Swapping side chains in a minibinder for a GntR family regulator

The target is a GntR family transcriptional regulator from Eubacteriales.

Target sequence: MNTIPFESLTLNERAYSEIKKRIINREFQPGQRLVDSQLAEAFGISRTPIRDAMRKLTDEGLLINTSPRGFYVFHPSLKDLEEIFDISEMIELAAAKKIIATLSGRNFQEMEDKLTTLEQKANIINLVDDDEEFKRYMIDIADNKRLYDIYLKNQSQRVLLANIIFYDKSGEARKNRIEKSRMVHNKIIYGLKTLDLAFTSDAIAEHTNYGRQDAIQYINQLSEILHKK

Starting binder: MTREEKERAAAELLEGMTPEERDALTELLLRIDPERGFEFQDALEEGGGDMTDPEIVERATDAIVNAGFFEFMRERE

Every structure and every effect on binding here is computed, not measured.

Is the p.Met17Lys variant predicted to be the better binder? No, predicted worse. The binder's Met17 sits in a loop against Lys229, the target's last residue. The swap puts like charges together, which may explain the loss, although the variant yields no reliable model of the complex. The starting design stays.

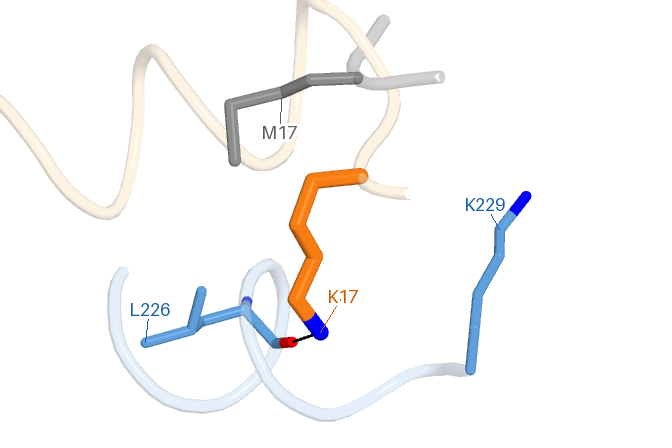
The p.Met17Lys swap near target Leu226 and Lys229, with the old side chain gray, the new one orange and target residues blue. Throughout, dashed lines are the polar contacts of just the one model drawn; the text follows the consensus of the predictions, so the two can differ.

Would p.Phe38Thr + p.Phe69Ser hold the target more firmly? No, less firmly, by prediction. Phe38, in the binder's third helix, lies against target Gly31, Arg69 and Tyr72, while Phe69, in its fifth, meets target Leu226. Small polar side chains probably cover these surfaces poorly, but the new arrangement is uncertain and neither swap can be blamed alone.

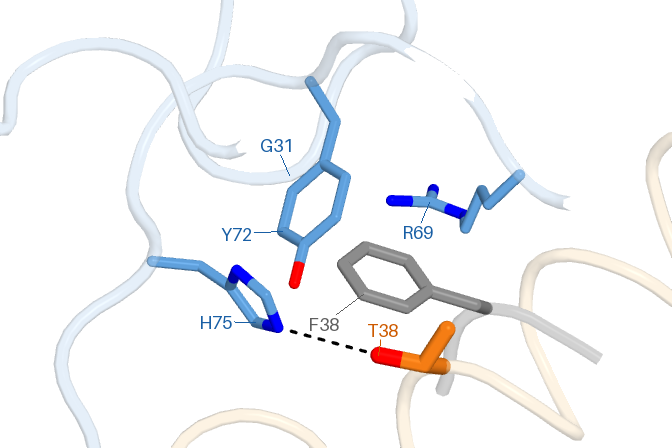
The p.Phe38Thr swap with target Gly31, Arg69, Tyr72 and His75.

Is p.Leu13Met + p.Phe72Leu a weaker or stronger partner? Weaker, the prediction suggests. Leu13, in the binder's first helix, touches target Lys229, and Phe72, in the fifth, rests on target Leu78 and Ile219. Both positions stay hydrophobic, so shape may matter, perhaps the ring's reach. No dependable structure emerges to settle it.

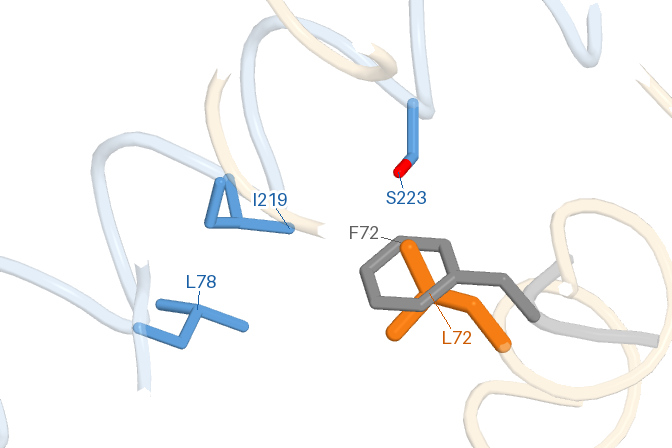
The p.Phe72Leu swap with target Leu78, Ile219 and Ser223.

Is p.Leu25Phe + p.Pro34Ala predicted to bind better? No, far worse. Leu25, in the binder's second helix, contacts target Leu226, and Pro34, in the third, sits against target Ser77. Phenylalanine might crowd its neighbors, or alanine might loosen a backbone that proline constrains, but the complex cannot be modelled with confidence.

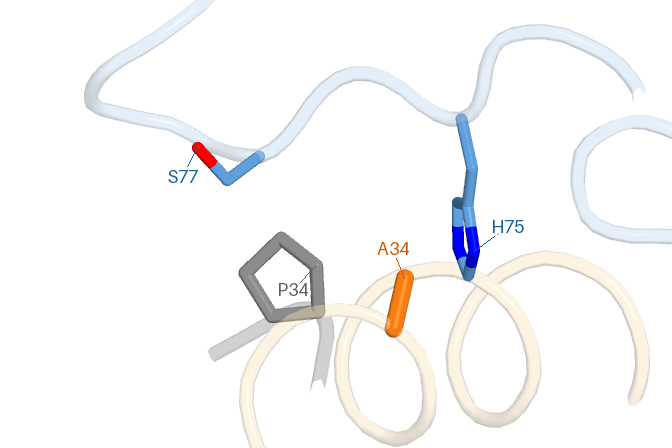
The p.Pro34Ala swap with target His75 and Ser77.

Does p.Glu21Tyr + p.Phe38Leu leave the target bound more firmly? Yes, far more firmly in the prediction. In the binder's second helix, Glu21 forms a salt bridge with target Lys229. Tyr21 gives that up but still leans on the lysine, while covering target Leu226 and hydrogen bonding to its backbone. Leu38 keeps target Gly31 and Tyr72 and trades Arg69 for His75. Burying more hydrophobic surface plausibly helps, though the credit cannot be divided. Both swaps carry forward into the best design so far.

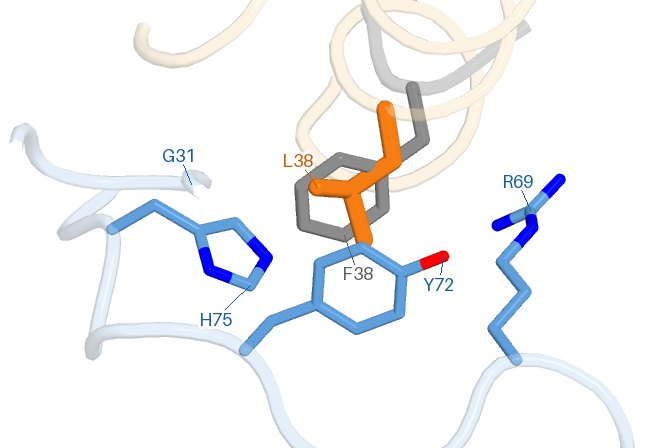
The p.Phe38Leu swap with target Gly31, Arg69, Tyr72 and His75.

Does p.Ala24Gly + p.Asp42Leu make a weaker or stronger partner? Much weaker, as computed, and with no trustworthy structure. The binder's Ala24 nestles against target Ile225 and Leu226, and its Asp42 pairs with target Arg33 and Arg69. Glycine removes the methyl group and tends to destabilize helices, while leucine offers arginines no countercharge. Either could be costly.

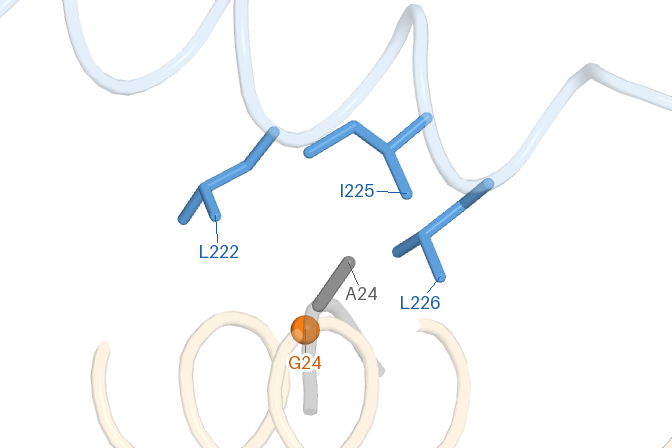
The p.Ala24Gly swap with target Leu222, Ile225 and Leu226.

Is p.Pro34Leu predicted to be the better binder? No, far worse. Where the binder's proline meets target Ser77, leucine only grazes target His75. Contacts shift elsewhere too: binder Glu27 loses its salt bridge to target Arg26, and binder Leu28 leaves target Ile219. Both replacements of Pro34 accompany large losses, suggesting that its compact, rigid ring helps seat the neighboring helices.

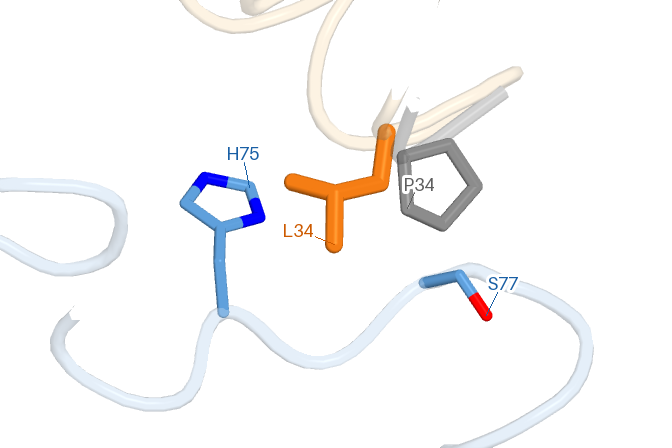
The p.Pro34Leu swap with target His75 and Ser77.

What about p.Leu13Ile + p.Arg31Val: is the target held more firmly? Yes, far more firmly, the computation says. Arg31, in the binder's second helix, hydrogen bonds to target Tyr218 and the backbone of Pro76. Val31 drops those bonds but keeps the backbone-to-backbone bond with target Leu78 and the packing against Leu78 and Ile219. Binder Leu28 moves from target Ile219 to Leu222, and Ile13 lets go of target Lys229. A small hydrophobic side chain may suit the greasy patch better than a long charged one, though valine is not tested alone. Both swaps are kept.

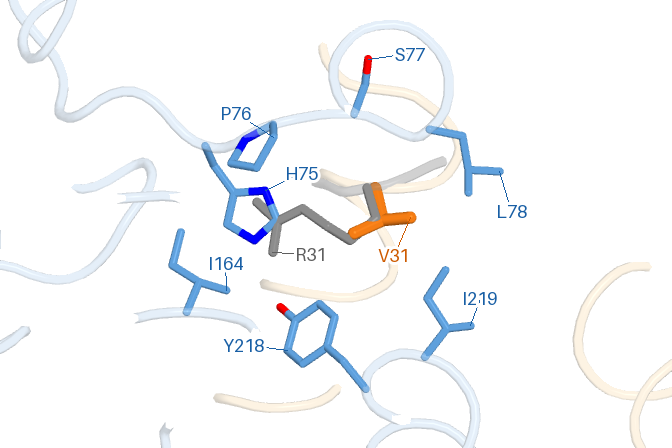
The p.Arg31Val swap with target His75, Pro76, Leu78, Tyr218 and Ile219.

Is p.Leu30Gly + p.Glu35Leu a weaker or stronger partner than the best design so far? Weaker, it appears from the model. The binder's Leu30 packs against target His75, which glycine merely brushes. Its Glu35 lies at the fringe of target Arg69, and Leu35 finds no lasting partner. Lost packing and lost negative charge are both plausible causes.

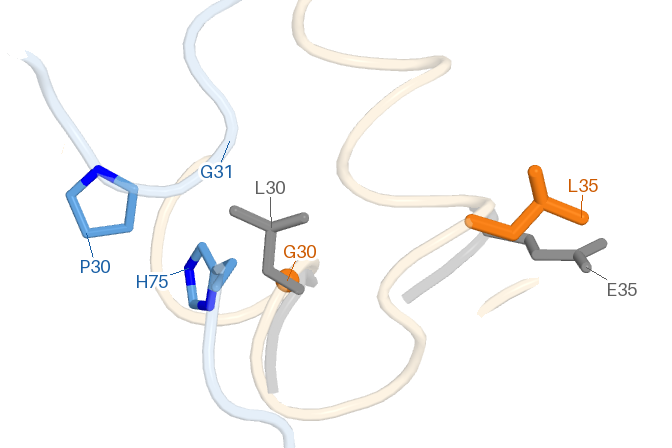
The p.Leu30Gly + p.Glu35Leu swaps with target Pro30, Gly31 and His75.

Is p.Val31Thr + p.Met73Asn predicted to bind better? No, worse. Thr31 keeps valine's contacts and adds a hydrogen bond to target His75. In the binder's fifth helix, Met73 lies across target Ser223, Leu226 and His227, whereas Asn73 hydrogen bonds to Ser223 and His227 and abandons Leu226. Polar groups must shed water to make such bonds, so these probably fail to repay the lost hydrophobic contact.

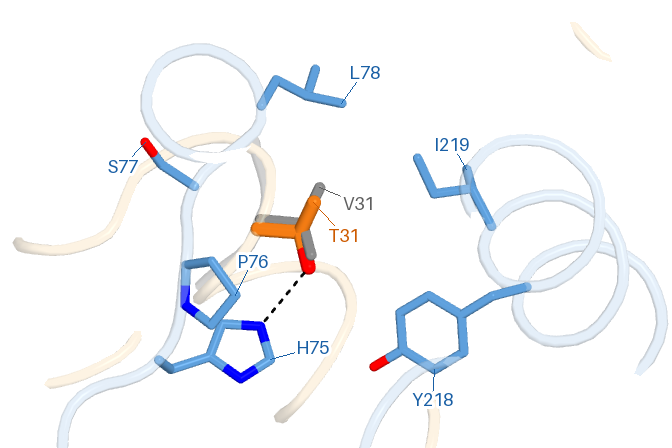
The p.Val31Thr swap with target His75, Leu78, Tyr218 and Ile219.

Would p.Phe72Val + p.Arg76Asn grip the target more firmly? No, less firmly, as modelled. The binder's Val72 loses the contact that phenylalanine makes with target Ile219. Its position 76 only skims the same target helix with either side chain. Shortening Phe72 is thus the likelier cause, consistent with the earlier leucine variant, though both come with a second swap.

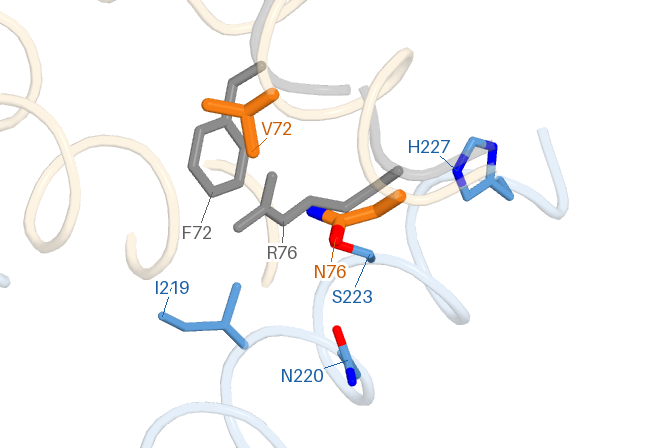
The p.Arg76Asn + p.Phe72Val swaps with target Ile219, Asn220, Ser223 and His227.

Is p.Glu27Ile + p.Asp42Gly a weaker or stronger partner? Apparently neither, by prediction. Glu27, in the binder's second helix, forms a salt bridge with target Arg26, hydrogen bonds to Tyr218 and touches Leu222. Ile27 keeps Leu222 and exchanges the polar links for packing on His75. Gly42 gives up the salt bridge to target Arg69. These bridges seem dispensable, unless the new packing offsets their loss. Neither swap is kept.

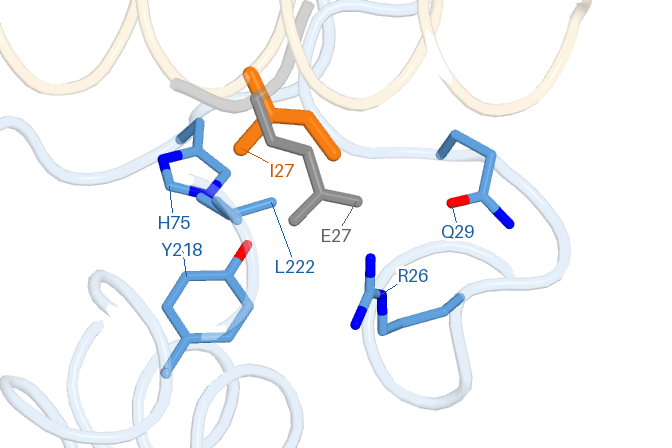
The p.Glu27Ile swap with target Arg26, His75, Tyr218 and Leu222.

Is p.Glu27Asp predicted to be the better binder? No, predicted comparable. The shorter acid keeps target Tyr218 and Leu222 but no longer pairs with Arg26, suggesting that this salt bridge adds little. The binder retains Glu27.

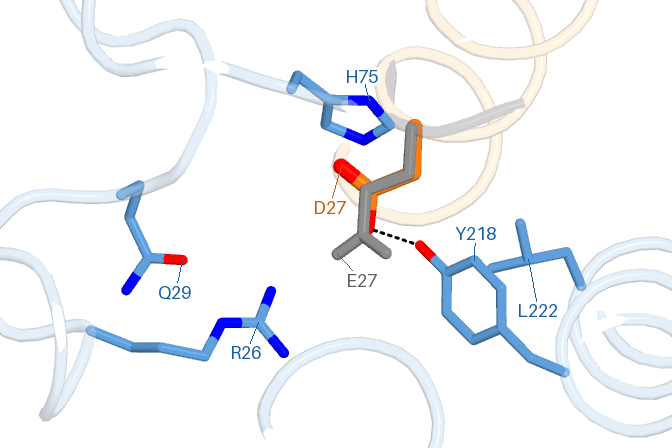
The p.Glu27Asp swap with target Arg26, Tyr218 and Leu222.

Does p.Glu27His leave the target bound more firmly? Yes, more firmly, according to the prediction. In place of the links to target Arg26 and Tyr218, His27 hydrogen bonds to the backbone of target Pro30, and it packs against His75 and Leu222. Elsewhere, binder Leu25 meets target Leu226, and binder Glu35 and Glu39 gain salt bridges to target Arg69. Isoleucine offers similar packing without a gain in its variant, so histidine's advantage may lie in combining packing with a hydrogen bond. This swap carries forward.

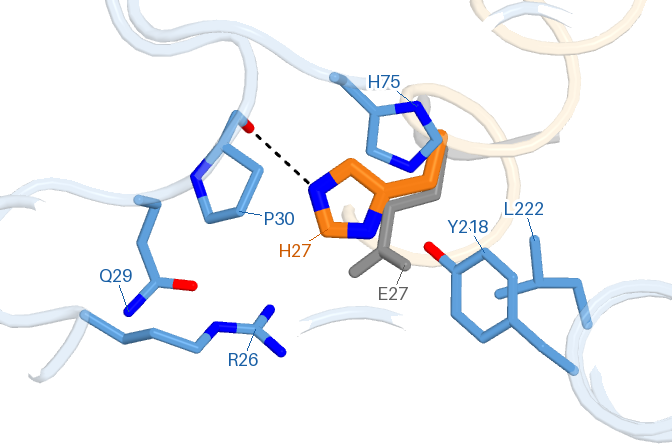
The p.Glu27His swap with target Pro30, His75, Tyr218 and Leu222.

Is p.Leu38Tyr a weaker or stronger partner? Neither, the model suggests. The binder's Leu38 rests on Arg69 and Tyr72, in the target's strands. Tyr38 keeps Tyr72 and trades Arg69 for Thr66, while binder Asp42 gains a salt bridge to target Arg33. This surface seems to accept either large side chain, and leucine stays.

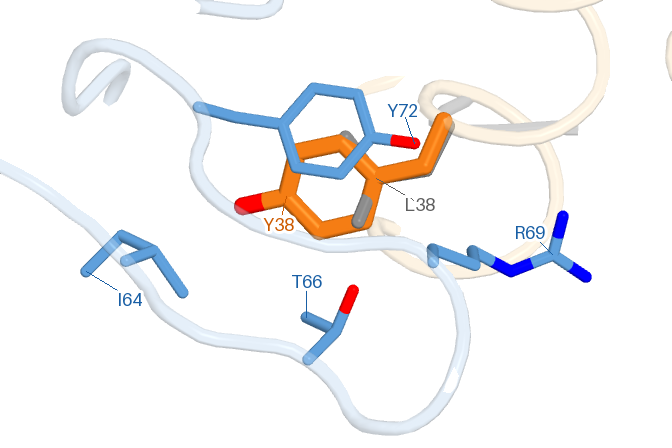
The p.Leu38Tyr swap with target Thr66, Arg69 and Tyr72.

The best design overall is p.Leu13Ile + p.Glu21Tyr + p.Glu27His + p.Arg31Val + p.Phe38Leu, predicted to bind far better than the starting one.

Final binder: MTREEKERAAAEILEGMTPEYRDALTHLLLVIDPERGLEFQDALEEGGGDMTDPEIVERATDAIVNAGFFEFMRERE

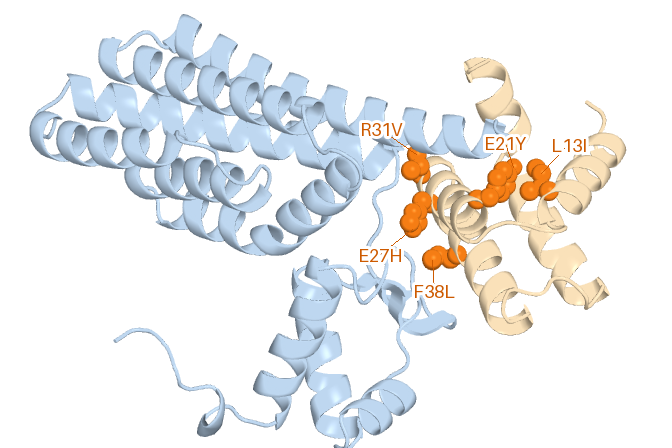
The final complex, with the target pale blue, the binder pale orange and the changed side chains as orange spheres.

So what does this target want? The predictions favor hydrophobic cover for its last helix, from Ile219 to Leu226, supplied by binder Tyr21, Ala24, Leu25, Leu28, Val31, Phe69, Phe72 and Met73. They favor backbone hydrogen bonds beside that packing: binder Tyr21 to target Leu226, His27 to Pro30, and Val31 to Leu78. The binder's Leu30 and Pro34 fit the target loop at His75 and Ser77, and its position 38 takes leucine or tyrosine against target Tyr72. Acids at binder positions 35, 39 and 42 complement target Arg69, though individual salt bridges seem to count for less than packing.

The predictions argue against replacing binder Pro34 or putting lysine at position 17. More tentatively, since the evidence comes from paired swaps, they discourage glycine at 24 or 30, a smaller side chain at 72, and trading hydrophobic packing for small polar groups.